Client: This site on peptide-methionine (S)-S-oxide reductase mixes backbone hydrogen-bonding groups with greasy and charged side chains. How can a 78-residue minibinder satisfy them all?

Target: MLRTRVGYAGGRKQNPTYHDLGDHTEAFQVDFDPSRTSYEDLLKVFWADHDPCGGAWSRQYRSAIFHHDAQQRRVAERTRDGLGQTRSITTAIEPLDRFWLAEDYHQKHRLRSTPLFDEYATVYPTLDALLASVAVTRVNGYVGGYGTRASLDAEIDKLGLSDQSRTWLLKHAR

Starting binder: GEEAEAEAEAAYREYARRLRAIESRPVGSEEERERRRRERRRATRDYFGQLDRIYRRSLAAAYFRFMSFSDRFYDPFQ

This is the structural model for those sequences.
Amino acid sequence: MLRTRVGYAGGRKQNPTYHDLGDHTEAFQVDFDPSRTSYEDLLKVFWADHDPCGGAWSRQYRSAIFHHDAQQRRVAERTRDGLGQTRSITTAIEPLDRFWLAEDYHQKHRLRSTPLFDEYATVYPTLDALLASVAVTRVNGYVGGYGTRASLDAEIDKLGLSDQSRTWLLKHAR
Amino acid sequence: GEEAEAEAEAAYREYARRLRAIESRPVGSEEERERRRRERRRATRDYFGQLDRIYRRSLAAAYFRFMSFSDRFYDPFQ
Repeated sequence: MLRTRVGYAGGRKQNPTYHDLGDHTEAFQVDFDPSRTSYEDLLKVFWADHDPCGGAWSRQYRSAIFHHDAQQRRVAERTRDGLGQTRSITTAIEPLDRFWLAEDYHQKHRLRSTPLFDEYATVYPTLDALLASVAVTRVNGYVGGYGTRASLDAEIDKLGLSDQSRTWLLKHAR
Repeated sequence: GEEAEAEAEAAYREYARRLRAIESRPVGSEEERERRRRERRRATRDYFGQLDRIYRRSLAAAYFRFMSFSDRFYDPFQ
């Protein structure tokens, strides 16, 4: 996985916002290098991270896959069928019509609450540039308690952090 | 894949070389320390611009929502 964005998908409302998303579901876009990580590998993580028979409490927060071509649909259906569940699977599998990018303050939410955000903001003057950053995506994950110490130690010098921010991240990461 | 990772590694090596050059100069005034900070930010911006160009060529996209990481707009991937 190289980078992520958050937004809205699966509904018909135009120009959704957090406070007025209509019939959309909150969604993630995951950009990945297919030579290193397959779509099926991403779906294994997706299926492991929720109860596929747990039902949908709301359209906003339901579990869903939004496929954007026939190959993605086939892989999504194959991985669903391969779960071996005896109960009805409630996770939605739907075509992606459009992904609507969420408001700036939702992007990299965990990072925004740290001193690292201001430092990266001096490097990334636009939201689009910030969202393109592999470093920002990895740091947002580390701040959220994901990843390993070994992986952080191996890449800490590649994250474009000052010495002070590097020390902060190493101290506050899991 | 391998081409993108090799290019990213080369971009990192150039970035590291620039940072070492910037930080090797003695600074004695606040003006000189400010210049060093600006130079470092420019070096970092150039490096990240290179990474963006390298990875945009090889990216695919997937779209989904899942419940176990339902903290609002939290990124659950590595």

Consultant: Every structure and outcome here is a computed prediction, not a measurement. Each candidate modifies the best design so far and is compared with it. Mutations are in the binder, and the residues they contact belong to the target.

Client: Tell me whether Tyr47Asp is predicted to gain or lose affinity.

Consultant: It loses a great deal. Tyr47, in the binder's second helix, hydrogen-bonds to the backbone of Lys158. With aspartate, no reliable pose emerges. The short, charged side chain probably cannot replace tyrosine's reach.

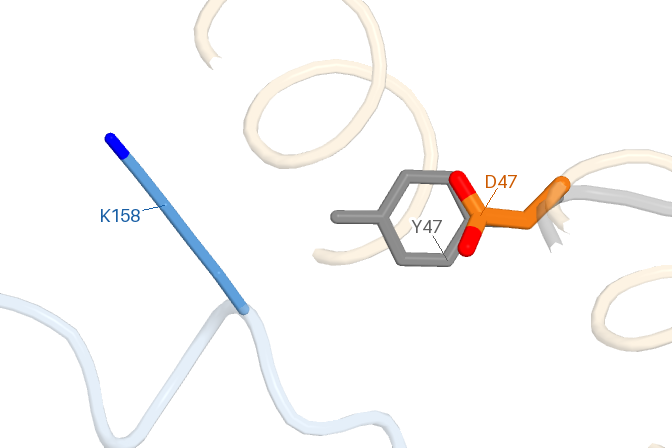
Tyr47Asp overlaid on the earlier pose near Lys158, with the old side chain gray, the new orange and target residues blue. Here and below, any dashes link polar atoms that lie close in one sampled model; some don't hold up in repeat predictions, and the text doesn't count them.

Client: Is the predicted effect of Ala60His with Phe73Trp positive, negative or null?

Consultant: Essentially null. Loop position 60 keeps its backbone pairing with Phe32. In the binder's tail, Trp73 trades Phe73's contacts, including Val6 and His106, for Leu2, apparently at little cost.

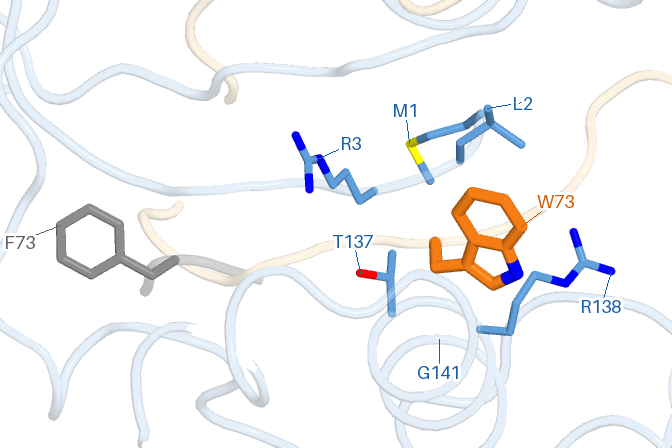
Phe73Trp near target Leu2 and Arg3, with the old binder overlaid on the new pose.

Client: Is the interaction likely to be reinforced by Arg56Lys, Ala61Val and Gln78Glu?

Consultant: No, likely left as is. Lys56, in the second helix, bonds to the backbone of Ala132 but still puts positive charge near Arg3. Val61, on the binder's strand, adds contact with Gln29, while terminal Glu78 holds nothing steadily.

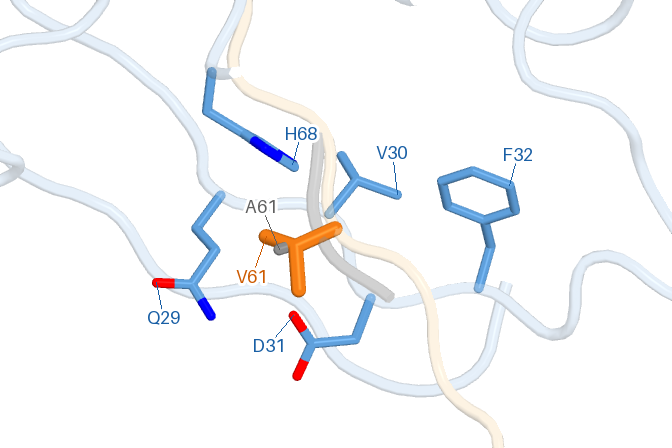
Ala61Val near target Gln29, Asp31 and His68.

Client: Does Phe64Leu gain or lose predicted affinity?

Consultant: Neither, to speak of. This strand residue keeps its backbone pairing with Phe28 and its contacts with Phe46 and Ile65, exchanging Val30 for Leu43. Leucine seems an adequate filler for this greasy pocket.

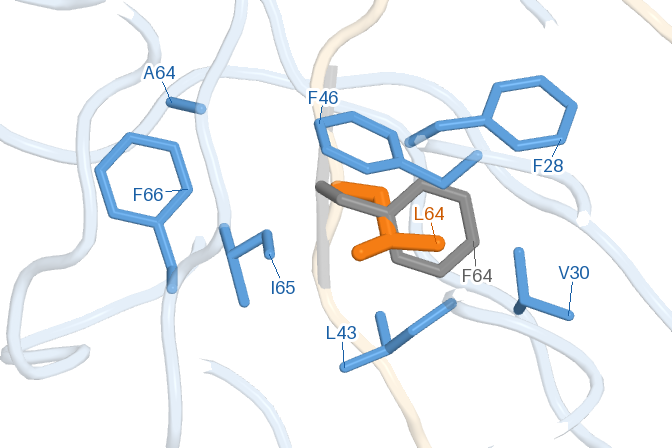
Phe64Leu among target Val30, Leu43, Phe46 and Ile65.

Client: What is the expected effect of Phe69Thr with Asp75Glu?

Consultant: About null. In the tail, position 69 leaves Asp49, and position 75 swaps a hydrogen bond to Thr4 for contact with Tyr146. The tail appears to rearrange easily. The starting design still stands.

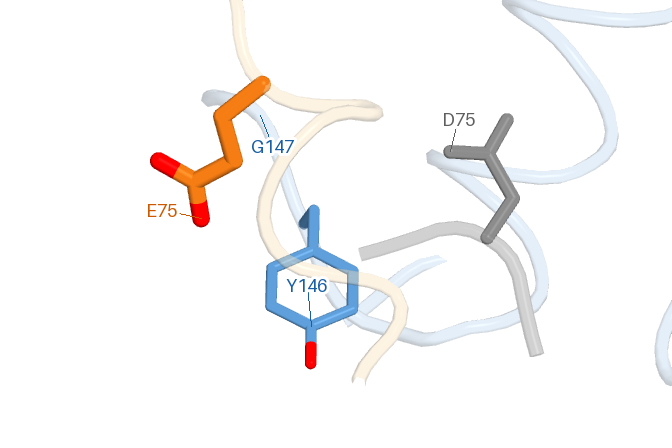
Asp75Glu near target Tyr146 and Gly147, with the old binder overlaid on the new pose.

Client: Are Leu59Phe and Ala61Met likely to reinforce the interaction?

Consultant: Yes, likely reinforced, and both carry forward. Loop residue Phe59 keeps leucine's contacts and also reaches Val134. Met61 adds Gln29, and the binder's Asp52 gains a salt bridge with Arg3. Greater nonpolar coverage may help, but neither mutation can be credited alone.

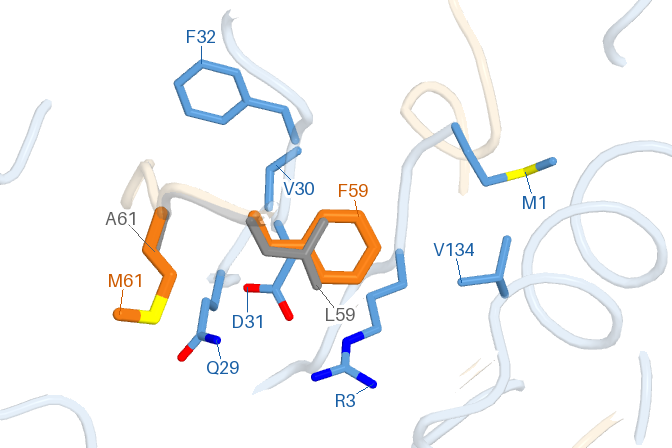
Leu59Phe and Ala61Met near target Arg3, Gln29, Phe32 and Val134.

Client: Tell me whether Phe48Leu should gain or lose affinity.

Consultant: It gains substantially in the prediction and is kept. In the second helix, Leu48 retains Tyr120, Tyr124 and Gly160 but releases Val123, Ala135 and Leu159. The binder's Asp52 trades its salt bridge for a hydrogen bond to Val134's backbone, and its Tyr47 settles against Lys158. Perhaps the smaller side chain lets the helix seat better.

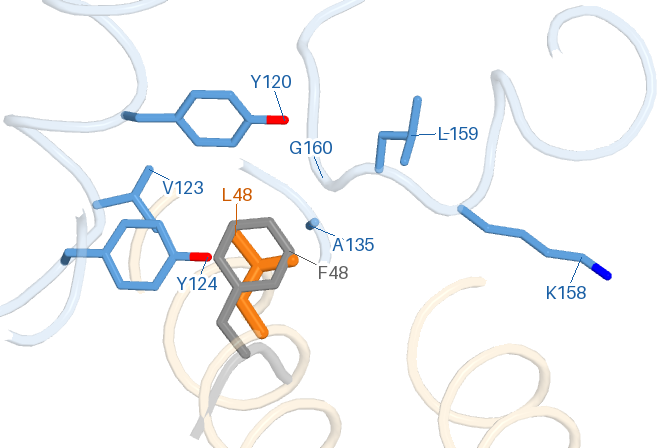
Phe48Leu among target Tyr120, Val123, Tyr124 and Gly160.

Client: Is the modelled effect of Pro76Val positive, negative or null?

Consultant: Roughly null. In this design, neither side chain at that tail position makes lasting contact, so there is probably little to change.

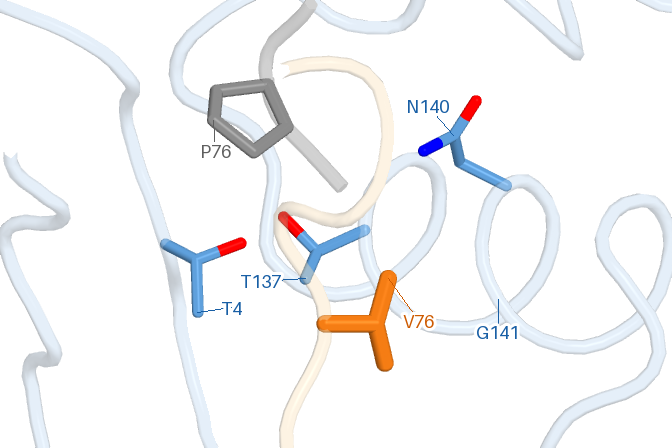
Pro76Val near target Thr4 and Asn140, with the old binder overlaid on the new pose.

Client: Would Phe64Trp with Phe77Ala likely reinforce the interaction?

Consultant: No, likely undermined severely. The pose shifts, and Trp64 loses both the hydrophobic pocket and the backbone pairing with Phe28. Tail residue Phe77 has no stable contact to lose, so I suspect tryptophan's bulk, though the pair cannot be separated.

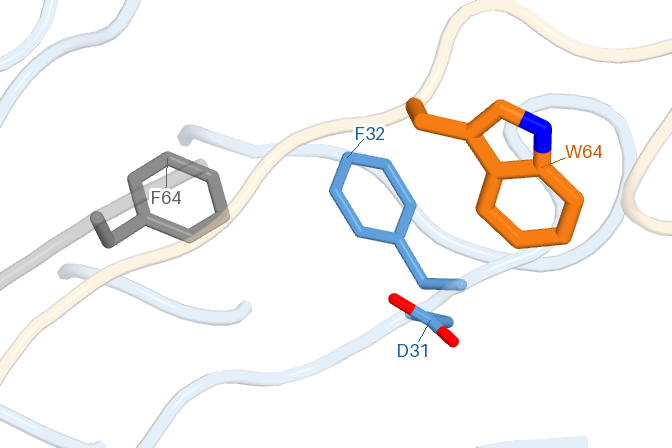
Phe64Trp near target Asp31 and Phe32, with the old binder overlaid on the new pose.

Client: Do Ala60Val, Phe64Ile and Asp71Met gain or lose predicted affinity?

Consultant: They lose affinity. Val60 preserves alanine's contacts, but Ile64 no longer reaches Tyr39, Leu42 or Leu43. In the tail, Met71 touches Tyr146 but loses a backbone hydrogen bond to it. Poorer pocket filling is one possible cause.

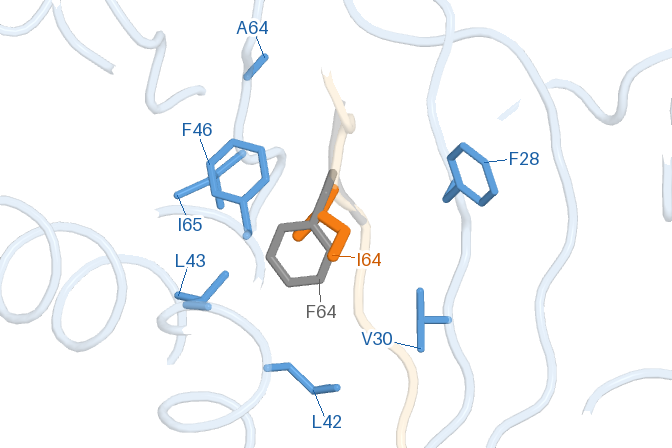
Phe64Ile among target Val30, Leu42, Leu43 and Phe46.

Client: What effect is predicted for Tyr47Thr with Ser70Thr?

Consultant: Negative. Thr47 loses both the hydrogen bond and the packing at Lys158, while loop position 70 gives up only a glancing contact with Tyr146. As with aspartate, a short residue at 47 seems insufficient.

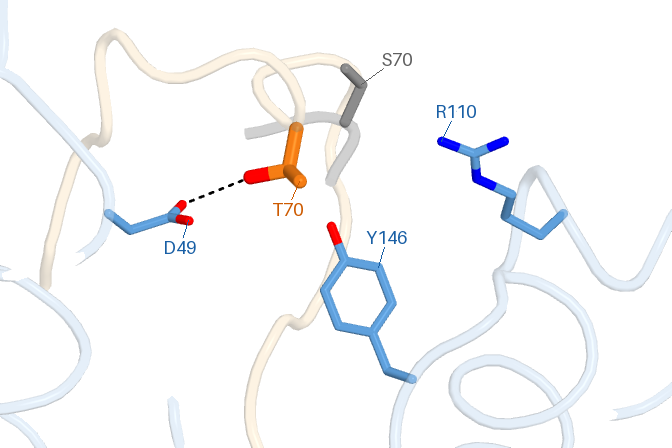
Ser70Thr near target Asp49, Arg110 and Tyr146.

Client: Are Ser58Ile, Phe59Asp and Phe66Trp likely to reinforce the interaction?

Consultant: Yes, likely reinforced, and all three carry forward. Before the strand, Ile58 adds contact with Leu2 and a backbone hydrogen bond to Arg3, while Asp59 surrenders nearly all of phenylalanine's contacts. After the strand, Trp66 keeps Phe28 and Phe46, adds Val45 and hydrogen-bonds to Asp49. A large ring with an NH donor plausibly suits that greasy patch with its acidic edge, though the credit cannot be divided.

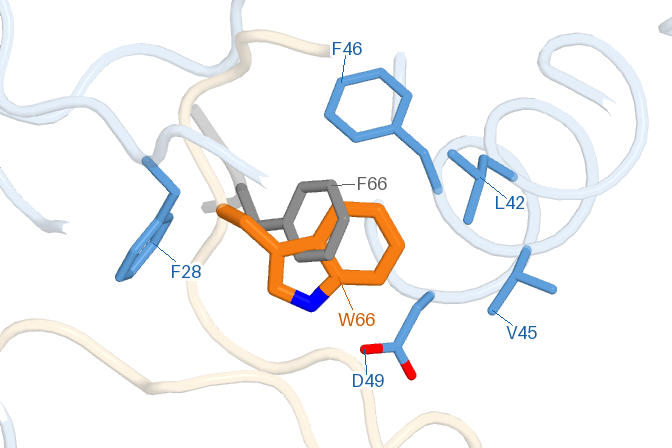
Phe66Trp against target Phe28, Val45, Phe46 and Asp49.

Client: Tell me whether Arg65Trp, Phe73Lys and Asp75Asn are expected to gain or lose affinity.

Consultant: They lose affinity. Strand residue Arg65 bonds to the backbones of Glu26 and Ala64, whereas Trp65 pairs with Phe28 in a shifted pose, suggesting that the strand slips. Lys73 trades Tyr146 for a backbone bond to Arg110, and Asn75 has no firm partner.

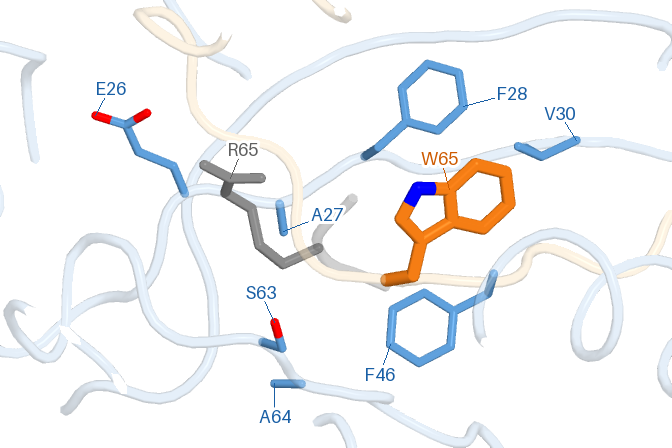
Arg65Trp near target Glu26, Phe28, Phe46 and Ala64.

Client: Is the predicted effect of Ser68Met with Phe73Asn positive, negative or null?

Consultant: Strongly negative. The binder adopts another pose, and Asn73 loses Tyr146. Loop residue Ser68 only grazes Asp49, but Met68 takes over the patch that the binder's Trp66 occupies in the best design so far. Competition for that patch may be responsible.

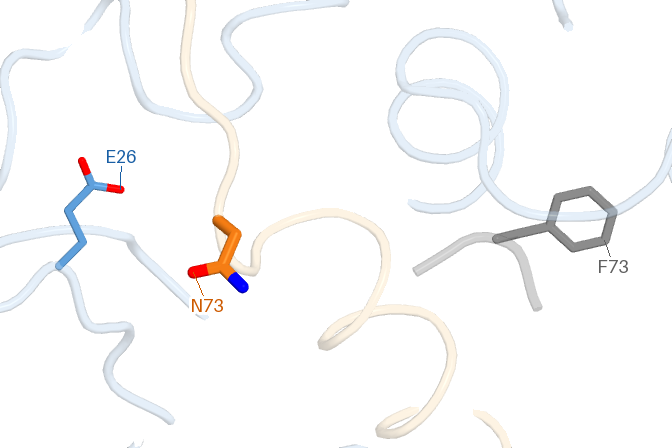
Phe73Asn near target Glu26, with the old binder overlaid on the new pose.

Client: Are Phe73Tyr and Tyr74Gly likely to reinforce the interaction?

Consultant: No, likely left as is. Position 73 moves from Tyr146 to Met1, and position 74 makes only faint contact either way, again suggesting an adaptable tail.

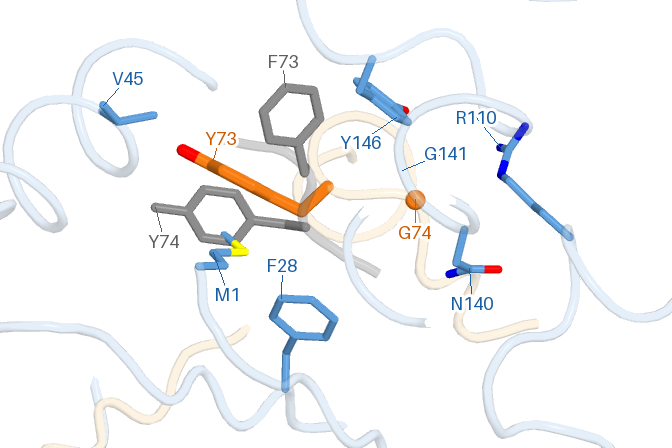
Phe73Tyr and Tyr74Gly near target Met1, Arg110 and Tyr146.

Client: Which design comes out best?

Consultant: The one carrying Phe48Leu, Ser58Ile, Leu59Asp, Ala61Met and Phe66Trp relative to the start. It is predicted to bind far better, with a confidently modelled interface.

Final binder: GEEAEAEAEAAYREYARRLRAIESRPVGSEEERERRRRERRRATRDYLGQLDRIYRRIDAMAYFRWMSFSDRFYDPFQ

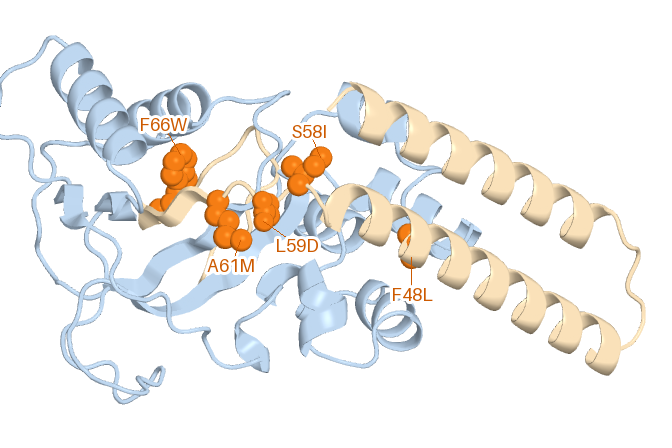
The final complex, with the target pale blue, the binder pale orange and side chains that differ from the start as orange spheres.

Client: What does this target want from a binder?

Consultant: The predictions favor a binder strand around positions 60 to 65 that pairs with the target's backbone, with Tyr63 against Phe66 and Phe99 and Arg65 reaching Glu26. Position 64 suits phenylalanine or leucine. The best design flanks this strand with nonpolar Ile58 and with Trp66, which can donate a hydrogen bond to Asp49.

On the second helix, they favor tyrosine at 47 to reach Lys158, and leucine over phenylalanine at 48, with Asp52 bonding to Tyr124 and Val134. The first helix supplies Glu5 and Glu9 for salt bridges to Arg36 and Lys158.

They argue against short polar residues at 47. More tentatively, since these come in combinations, they disfavor tryptophan at 64 or 65, isoleucine at 64, methionine at 68, and lysine or asparagine at 73. The tail otherwise tolerates several changes without any predicted gain.